Biochemist: What is the target, and where does the binder sit?

Structural biologist: It is a MarR family transcriptional regulator from Alphaproteobacteria. An 84-residue minibinder lays two helices across a largely helical site, where hydrophobic patches mix with polar side chains. Structures and outcomes alike are computed, with nothing measured in a lab.

Biochemist: The target sequence is: MHMLGRLRAKHFYTPVMADRAMDVMLSLFVGELQSSPVSDTALAVGNMLSPEEATAVIDRLVQAGLVAVSGEEPERRTVGLTPLGSARMRSYVSDYPDV

The starting binder is: MKNEEEREELIEDLKILIKLLKIEFKEYVKVFDEFLEKAKNGKNSEDKIEIIVEMFKYLIRFLTKIIKLMIAILSLIRELIKEQ

Folding the sequences together gives this model.
Amino acid sequence: MHMLGRLRAKHFYTPVMADRAMDVMLSLFVGELQSSPVSDTALAVGNMLSPEEATAVIDRLVQAGLVAVSGEEPERRTVGLTPLGSARMRSYVSDYPDV
Amino acid sequence: MKNEEEREELIEDLKILIKLLKIEFKEYVKVFDEFLEKAKNGKNSEDKIEIIVEMFKYLIRFLTKIIKLMIAILSLIRELIKEQ
């Protein structure tokens, strides 16, 4: 599938993964502002994602350097924004037109 | 008791959350308009029904985000008025 086809599908039904990434970033940003750690399980449930979908989104965000996963126990790992991820969310809010 | 620096930080975080709430509403309106246009151009009843189902799924995702943001805003307001 060509990149243009994927971008156009975004406005109708896909890429669902890109929209889900923003939902996850929003949840993590809210958690950061509340000083409230977010588990990978809570992130999945709170964004209506299957465990597989949540893992895929989190892995892509980690690969992009926007998110970090920490913790010692399975199912109790915390997910948080990196300094880059936090800065990207703050820039998004600051640069958004007409708000 | 919170010091002045902590209060200023909470106020800034509150401003950011309120802006983010406004952003989510503006993005929803744009996406809703796109769904309406697609539904209007649908080729048959089955195609239009699929688009409407997706609009509803998107609405649920939107409402969930709004609730999350509102809860966070209220939590920060409670921290601001806390006397301890």

Each mutant makes swaps in the template, the best binder so far. Is p.Leu20Ile with p.Ile23Trp deleterious to binding?

Structural biologist: Binder Leu20 rests against target Leu26, Phe29 and Val93, and binder Ile23 against target Tyr92, Val93, Tyr96 and Val99. Yes, it is predicted to be severely deleterious. No reliable arrangement emerges; perhaps these snug sites cannot accommodate altered branching or a bulky ring.

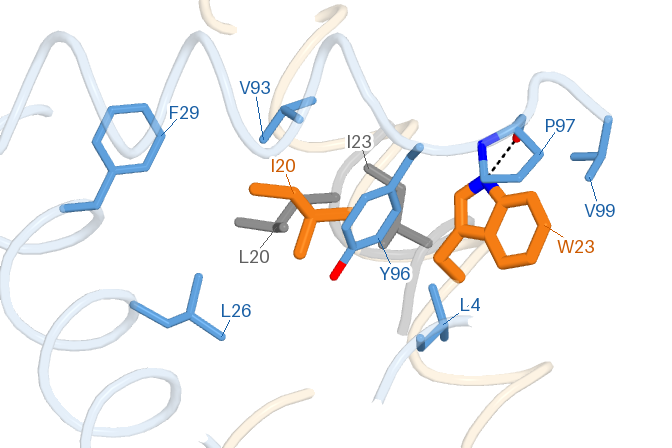
p.Leu20Ile and p.Ile23Trp near target Phe29, Val93 and Tyr96, with old side chains gray, new ones orange and target residues blue. The close-ups each come from a single predicted structure, whose polar contacts are dashed; only those that persist from model to model count as bonds in the text.

Biochemist: With p.Glu27Asp and p.Lys38Leu, does the binder become less sticky?

Structural biologist: Binder Glu27 hydrogen-bonds to target Tyr96, and binder Lys38 touches target Phe12 and Tyr13. No, it is modelled as about equally sticky. The leucine loses those contacts, but aspartate keeps the hydrogen bond, which may matter more.

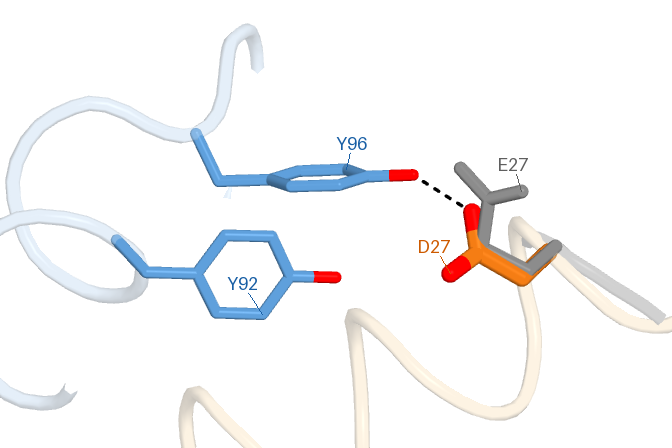
p.Glu27Asp beside target Tyr92 and Tyr96.

Biochemist: Does the mutant with p.Ile23Glu, p.Glu34Lys and p.Lys65Val lose affinity?

Structural biologist: In the binder, Ile23 fills its hydrophobic patch, Glu34 has no steady partner, and Lys65 touches target Leu26 and salt-bridges target Asp23. Yes, predicted affinity falls sharply. The binder's placement becomes uncertain, plausibly from burying a charge or removing the salt bridge.

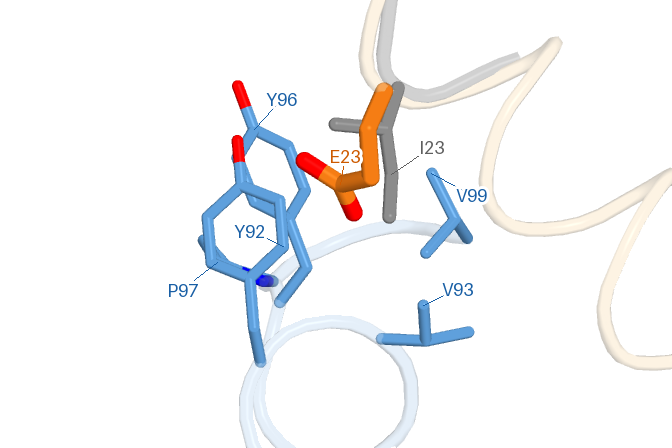
p.Ile23Glu laid onto the template's pose, near target Tyr92, Val93 and Tyr96.

Biochemist: Are p.Lys26Tyr, p.Glu27Leu and p.Lys30Leu together deleterious?

Structural biologist: Binder Lys26 hydrogen-bonds to target Asp98's backbone, while binder Glu27 bonds to target Tyr96, which binder Lys30 grazes. Yes, they are predicted to be deleterious. The binder shifts, bringing its Tyr26 against target Leu4 and Val99 and its Leu27 against target Arg8. The lost hydrogen bonds may have held it in register.

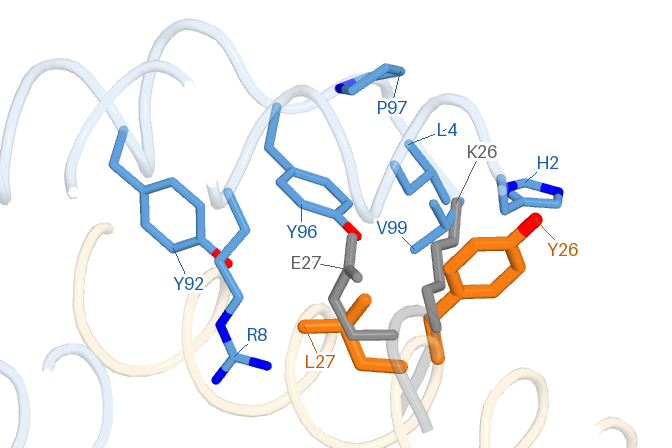
p.Lys26Tyr and p.Glu27Leu with target Leu4, Arg8, Tyr96 and Val99.

Biochemist: Do p.Glu54Met and p.Ile81Lys make the binder less sticky?

Structural biologist: Binder Glu54 touches target Tyr13; binder Ile81 has no steady contact. No, it is modelled as stickier, and this becomes the template. Binder Met54, Phe35 and Tyr58 now meet target Met17, whose backbone bonds to binder Arg61. Methionine probably suits this hydrophobic neighborhood better than a charge, though binder Lys81 could contribute without touching the target.

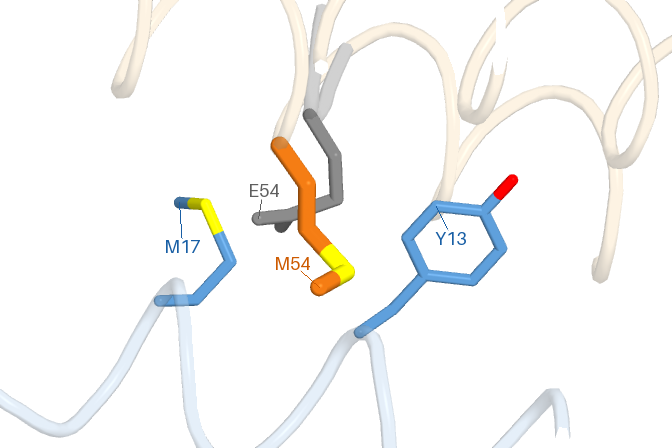
p.Glu54Met beside target Tyr13 and Met17.

Biochemist: Is affinity lost with p.Lys19Asn and p.Ala72Glu?

Structural biologist: Binder Lys19 lies against target Val93, and binder Ala72 against target Gln34. Yes, much of the predicted affinity is lost. The asparagine adds target Val99, and the glutamate bonds to target Gln34 and touches target Val30. However, binder Phe35, Tyr58 and Arg61 release target Met17, suggesting a disturbed overall fit.

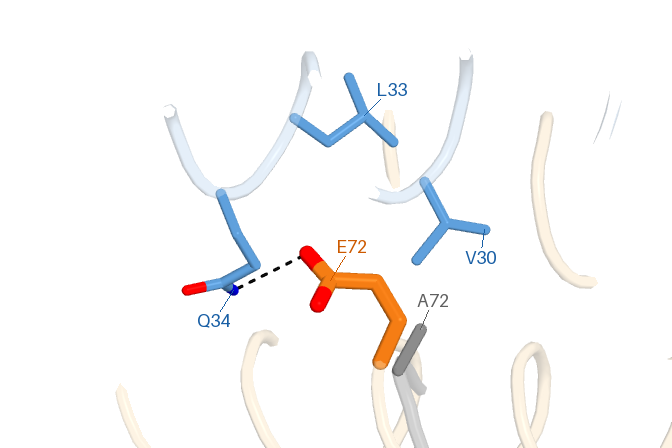
p.Ala72Glu near target Val30, Leu33 and Gln34.

Biochemist: Is combining p.Ile23Val, p.Glu27Leu and p.Tyr58Phe deleterious?

Structural biologist: Binder Ile23 and Glu27 both engage target Tyr96, and binder Tyr58 covers target Val16 and Met17. Yes, strongly so in the prediction. The valine misses target Val93 and Val99, the leucine loses the hydrogen bond, and the phenylalanine retains only target Met17. These losses probably add up.

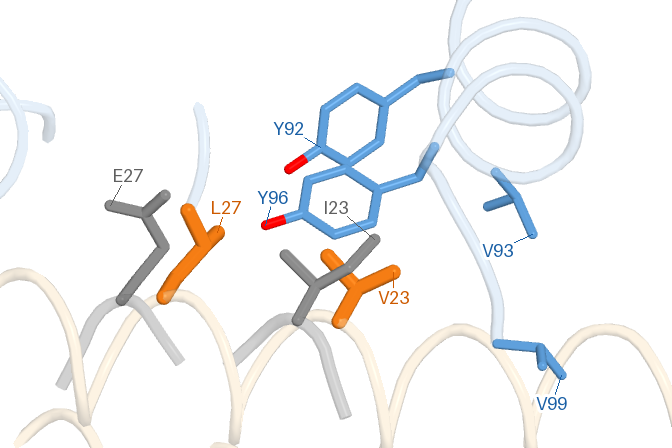
p.Ile23Val and p.Glu27Leu among target Tyr92, Val93, Tyr96 and Val99.

Biochemist: With p.Glu34Ile and p.Ile60Gln, is the binder less sticky?

Structural biologist: In this template, binder Glu34 touches target Phe12, and binder Ile60 touches target Met48. Yes, it is expected to be less sticky. The new isoleucine finds no steady partner, while glutamine still meets target Met48, perhaps too polar a replacement there.

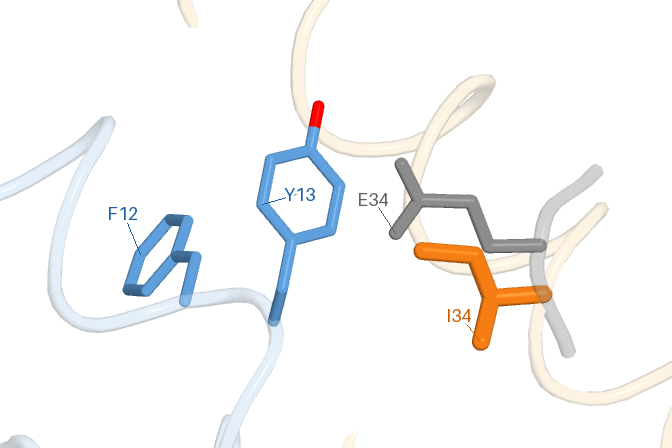
p.Glu34Ile near target Phe12 and Tyr13.

Biochemist: Does the mutant with p.Met54Leu, p.Lys68Tyr and p.Leu76Asp lose affinity?

Structural biologist: In the binder, Met54 touches target Met17, Leu76 is unengaged, and Lys68 hydrogen-bonds to target Ser27, Asn47 and the Gly46 backbone. No, predicted affinity is roughly preserved. The new leucine loses contact, but tyrosine lies against target Ser27 and Val30, and aspartate bonds to target Gln34. Gains and losses may cancel.

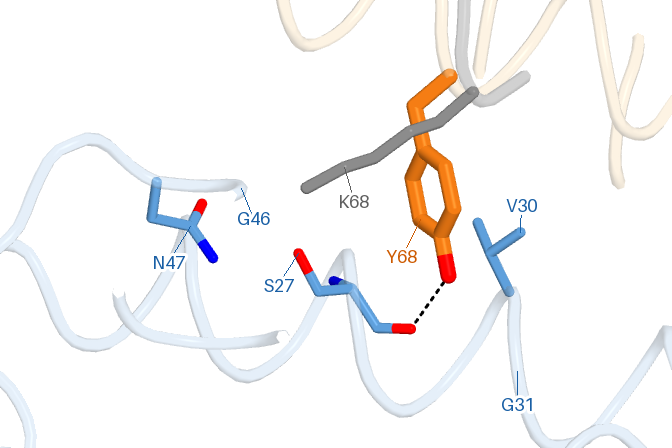
p.Lys68Tyr with target Ser27, Val30, Gly46 and Asn47.

Biochemist: Is p.Lys26Glu with p.Lys30Phe deleterious?

Structural biologist: Binder Lys26 contacts target Tyr96, Val99 and the Asp98 backbone; binder Lys30 only brushes target Tyr96. Yes, predicted binding suffers. The phenylalanine reaches target Tyr13, but the glutamate hardly engages. Its carboxylate cannot donate lysine's hydrogen bond and may be repelled by target Asp98.

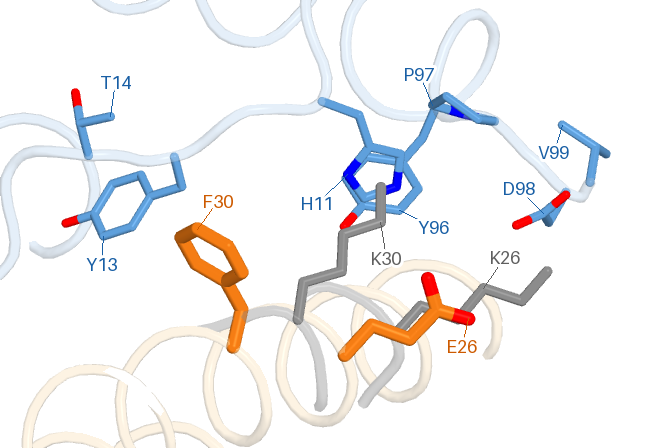
p.Lys26Glu and p.Lys30Phe with target Tyr13, Tyr96 and Asp98.

Biochemist: Do p.Asp13Asn, p.Lys68Leu and p.Leu76Phe leave the binder less sticky?

Structural biologist: In the binder, Asp13 grazes target Leu33, Leu76 lacks a partner, and Lys68 bonds to target Ser27, Gly46 and Asn47. No, it is predicted to be stickier, and becomes the template. Asparagine meets target Leu33, leucine covers target Ser27 and Val30, and phenylalanine reaches target Leu33 and Gln34. Broader hydrophobic packing likely helps, though no single swap can be credited.

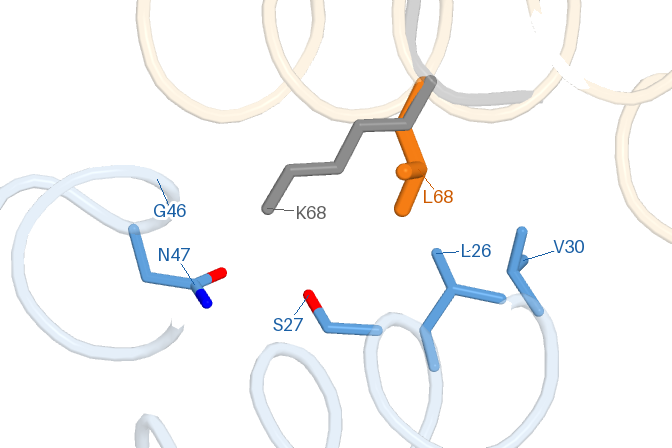
p.Lys68Leu near target Ser27, Val30 and Asn47.

Biochemist: Do p.Lys19Arg and p.Glu46Asp cost affinity?

Structural biologist: Binder Lys19 touches target Val93; binder Glu46 makes no lasting contact. No, computed affinity stays about level. Arginine bonds to the target backbone at Val93, Ser94, Tyr96 and Val99, so the contacts don't explain the lack of gain.

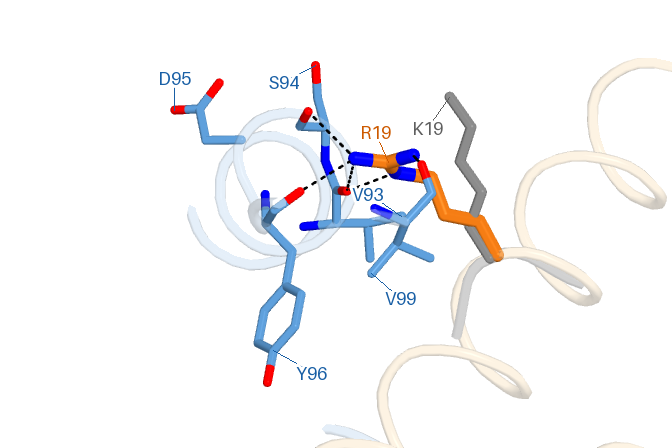
p.Lys19Arg beside target Val93, Ser94, Tyr96 and Val99.

Biochemist: Is p.Lys26Phe with p.Glu27Ile deleterious?

Structural biologist: The original side chains hydrogen-bond to target Asp98's backbone and target Tyr96, respectively. Yes, it is modelled as deleterious. Phenylalanine still touches target Tyr96 and Val99, but both bonds vanish, and binder Ile23 loses target Val93 and Val99. Hydrophobic bulk seems a poor substitute here.

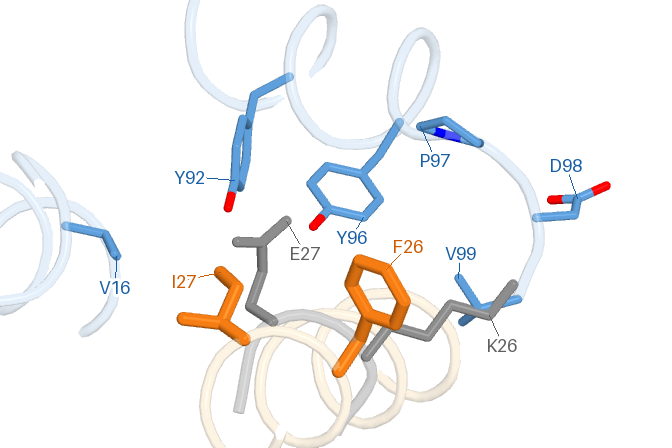
p.Lys26Phe and p.Glu27Ile near target Tyr96, Asp98 and Val99.

Biochemist: With p.Lys19Arg and p.Tyr58Asn, does stickiness drop?

Structural biologist: Binder Lys19 meets target Val93, and binder Tyr58 meets target Val16 and Met17. No, predicted stickiness is much the same. Asparagine disengages and binder Arg61 loses its bonds to the target backbone, but those made by binder Arg19 may compensate.

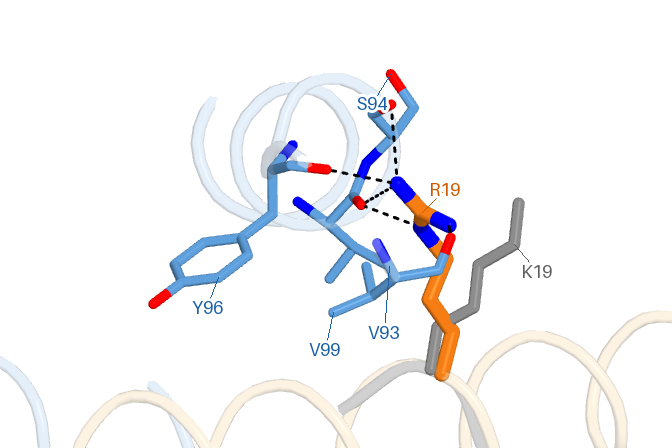
p.Lys19Arg with target Val93, Ser94, Tyr96 and Val99.

Biochemist: Does the mutant with p.Val31Thr and p.Lys38Met lose affinity?

Structural biologist: Binder Val31 touches target Val16, and binder Lys38 touches target Tyr13. No, expected affinity is essentially preserved. Threonine, shaped like valine, keeps its contact, and methionine moves to target Phe12, suggesting a tolerant region.

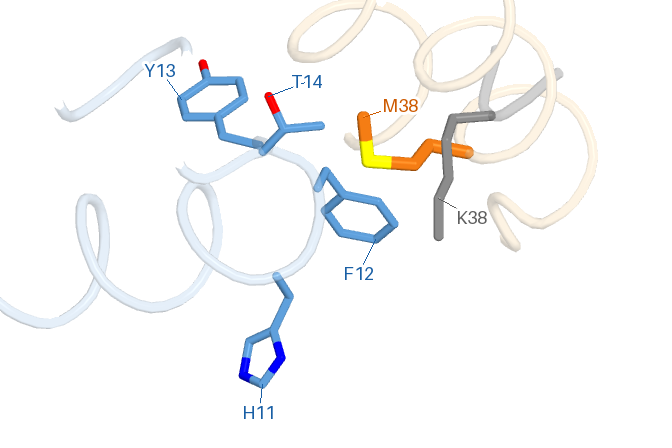
p.Lys38Met beside target Phe12 and Tyr13.

Biochemist: Are p.Lys19Arg, p.Lys38Met and p.Tyr58Asn deleterious together?

Structural biologist: The binder's lysines touch target Val93 and Tyr13, respectively, and its tyrosine touches target Val16 and Met17. No, the predicted effect is about neutral. Arginine again bonds to the target backbone, while methionine and asparagine lack steady partners. The lost contacts appear dispensable, at least alongside arginine.

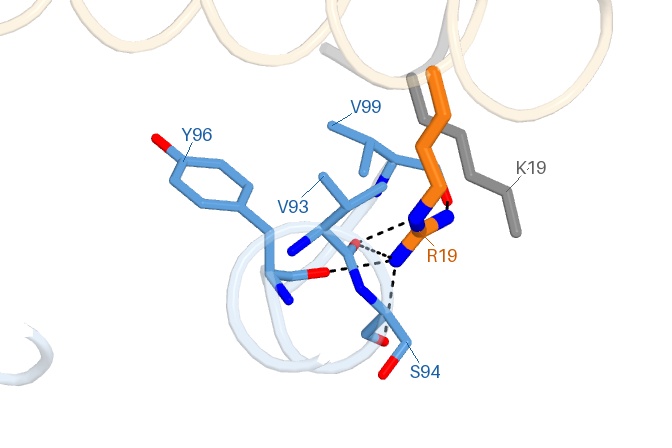
p.Lys19Arg near target Val93, Ser94, Tyr96 and Val99.

Biochemist: Which design is best overall?

Structural biologist: The template carrying p.Asp13Asn, p.Glu54Met, p.Lys68Leu, p.Leu76Phe and p.Ile81Lys, which has a confidently modelled interface and is predicted to bind better than the start. Its sequence is: MKNEEEREELIENLKILIKLLKIEFKEYVKVFDEFLEKAKNGKNSEDKIEIIVMMFKYLIRFLTKIILLMIAILSFIRELKKEQ

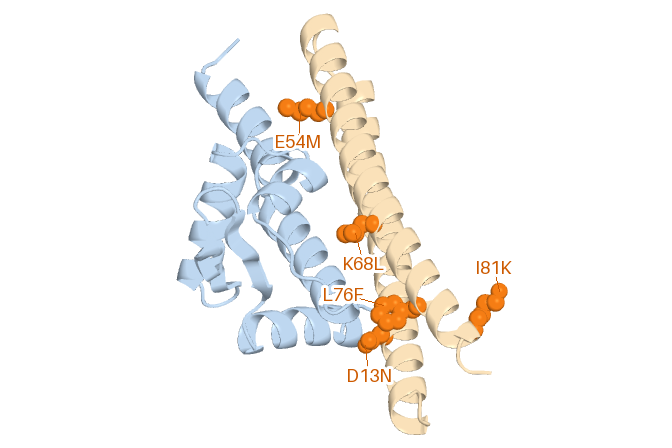
The final complex, with the target pale blue, the binder pale orange and side chains differing from the start as orange spheres.

Biochemist: What does this target want from a binder?

Structural biologist: The swaps come in groups, so individual roles are inferred. The predictions favor aliphatic binder Leu20 and Ile23 against the patch around target Phe29 and Val93. Beside them, they favor hydrogen bonds from binder Lys26 to the target backbone, and between an acid at binder position 27 and target Tyr96.

On the binder's second helix, they favor hydrophobic Met54 near target Tyr13 and Met17, Ile60 on target Met48, Leu68 on target Val30 and Phe76 on target Leu33, which binder Asn13 also meets. Binder Arg61 and Lys65 retain salt bridges to target Asp23. Binder positions 31, 38 and 58 seem more forgiving, and position 19 accepts arginine.

The predictions disfavor mutants that resize or charge binder Ile23, replace its Lys26, put a hydrophobic residue at position 27, or pair p.Lys19Asn with p.Ala72Glu or p.Glu34Ile with p.Ile60Gln.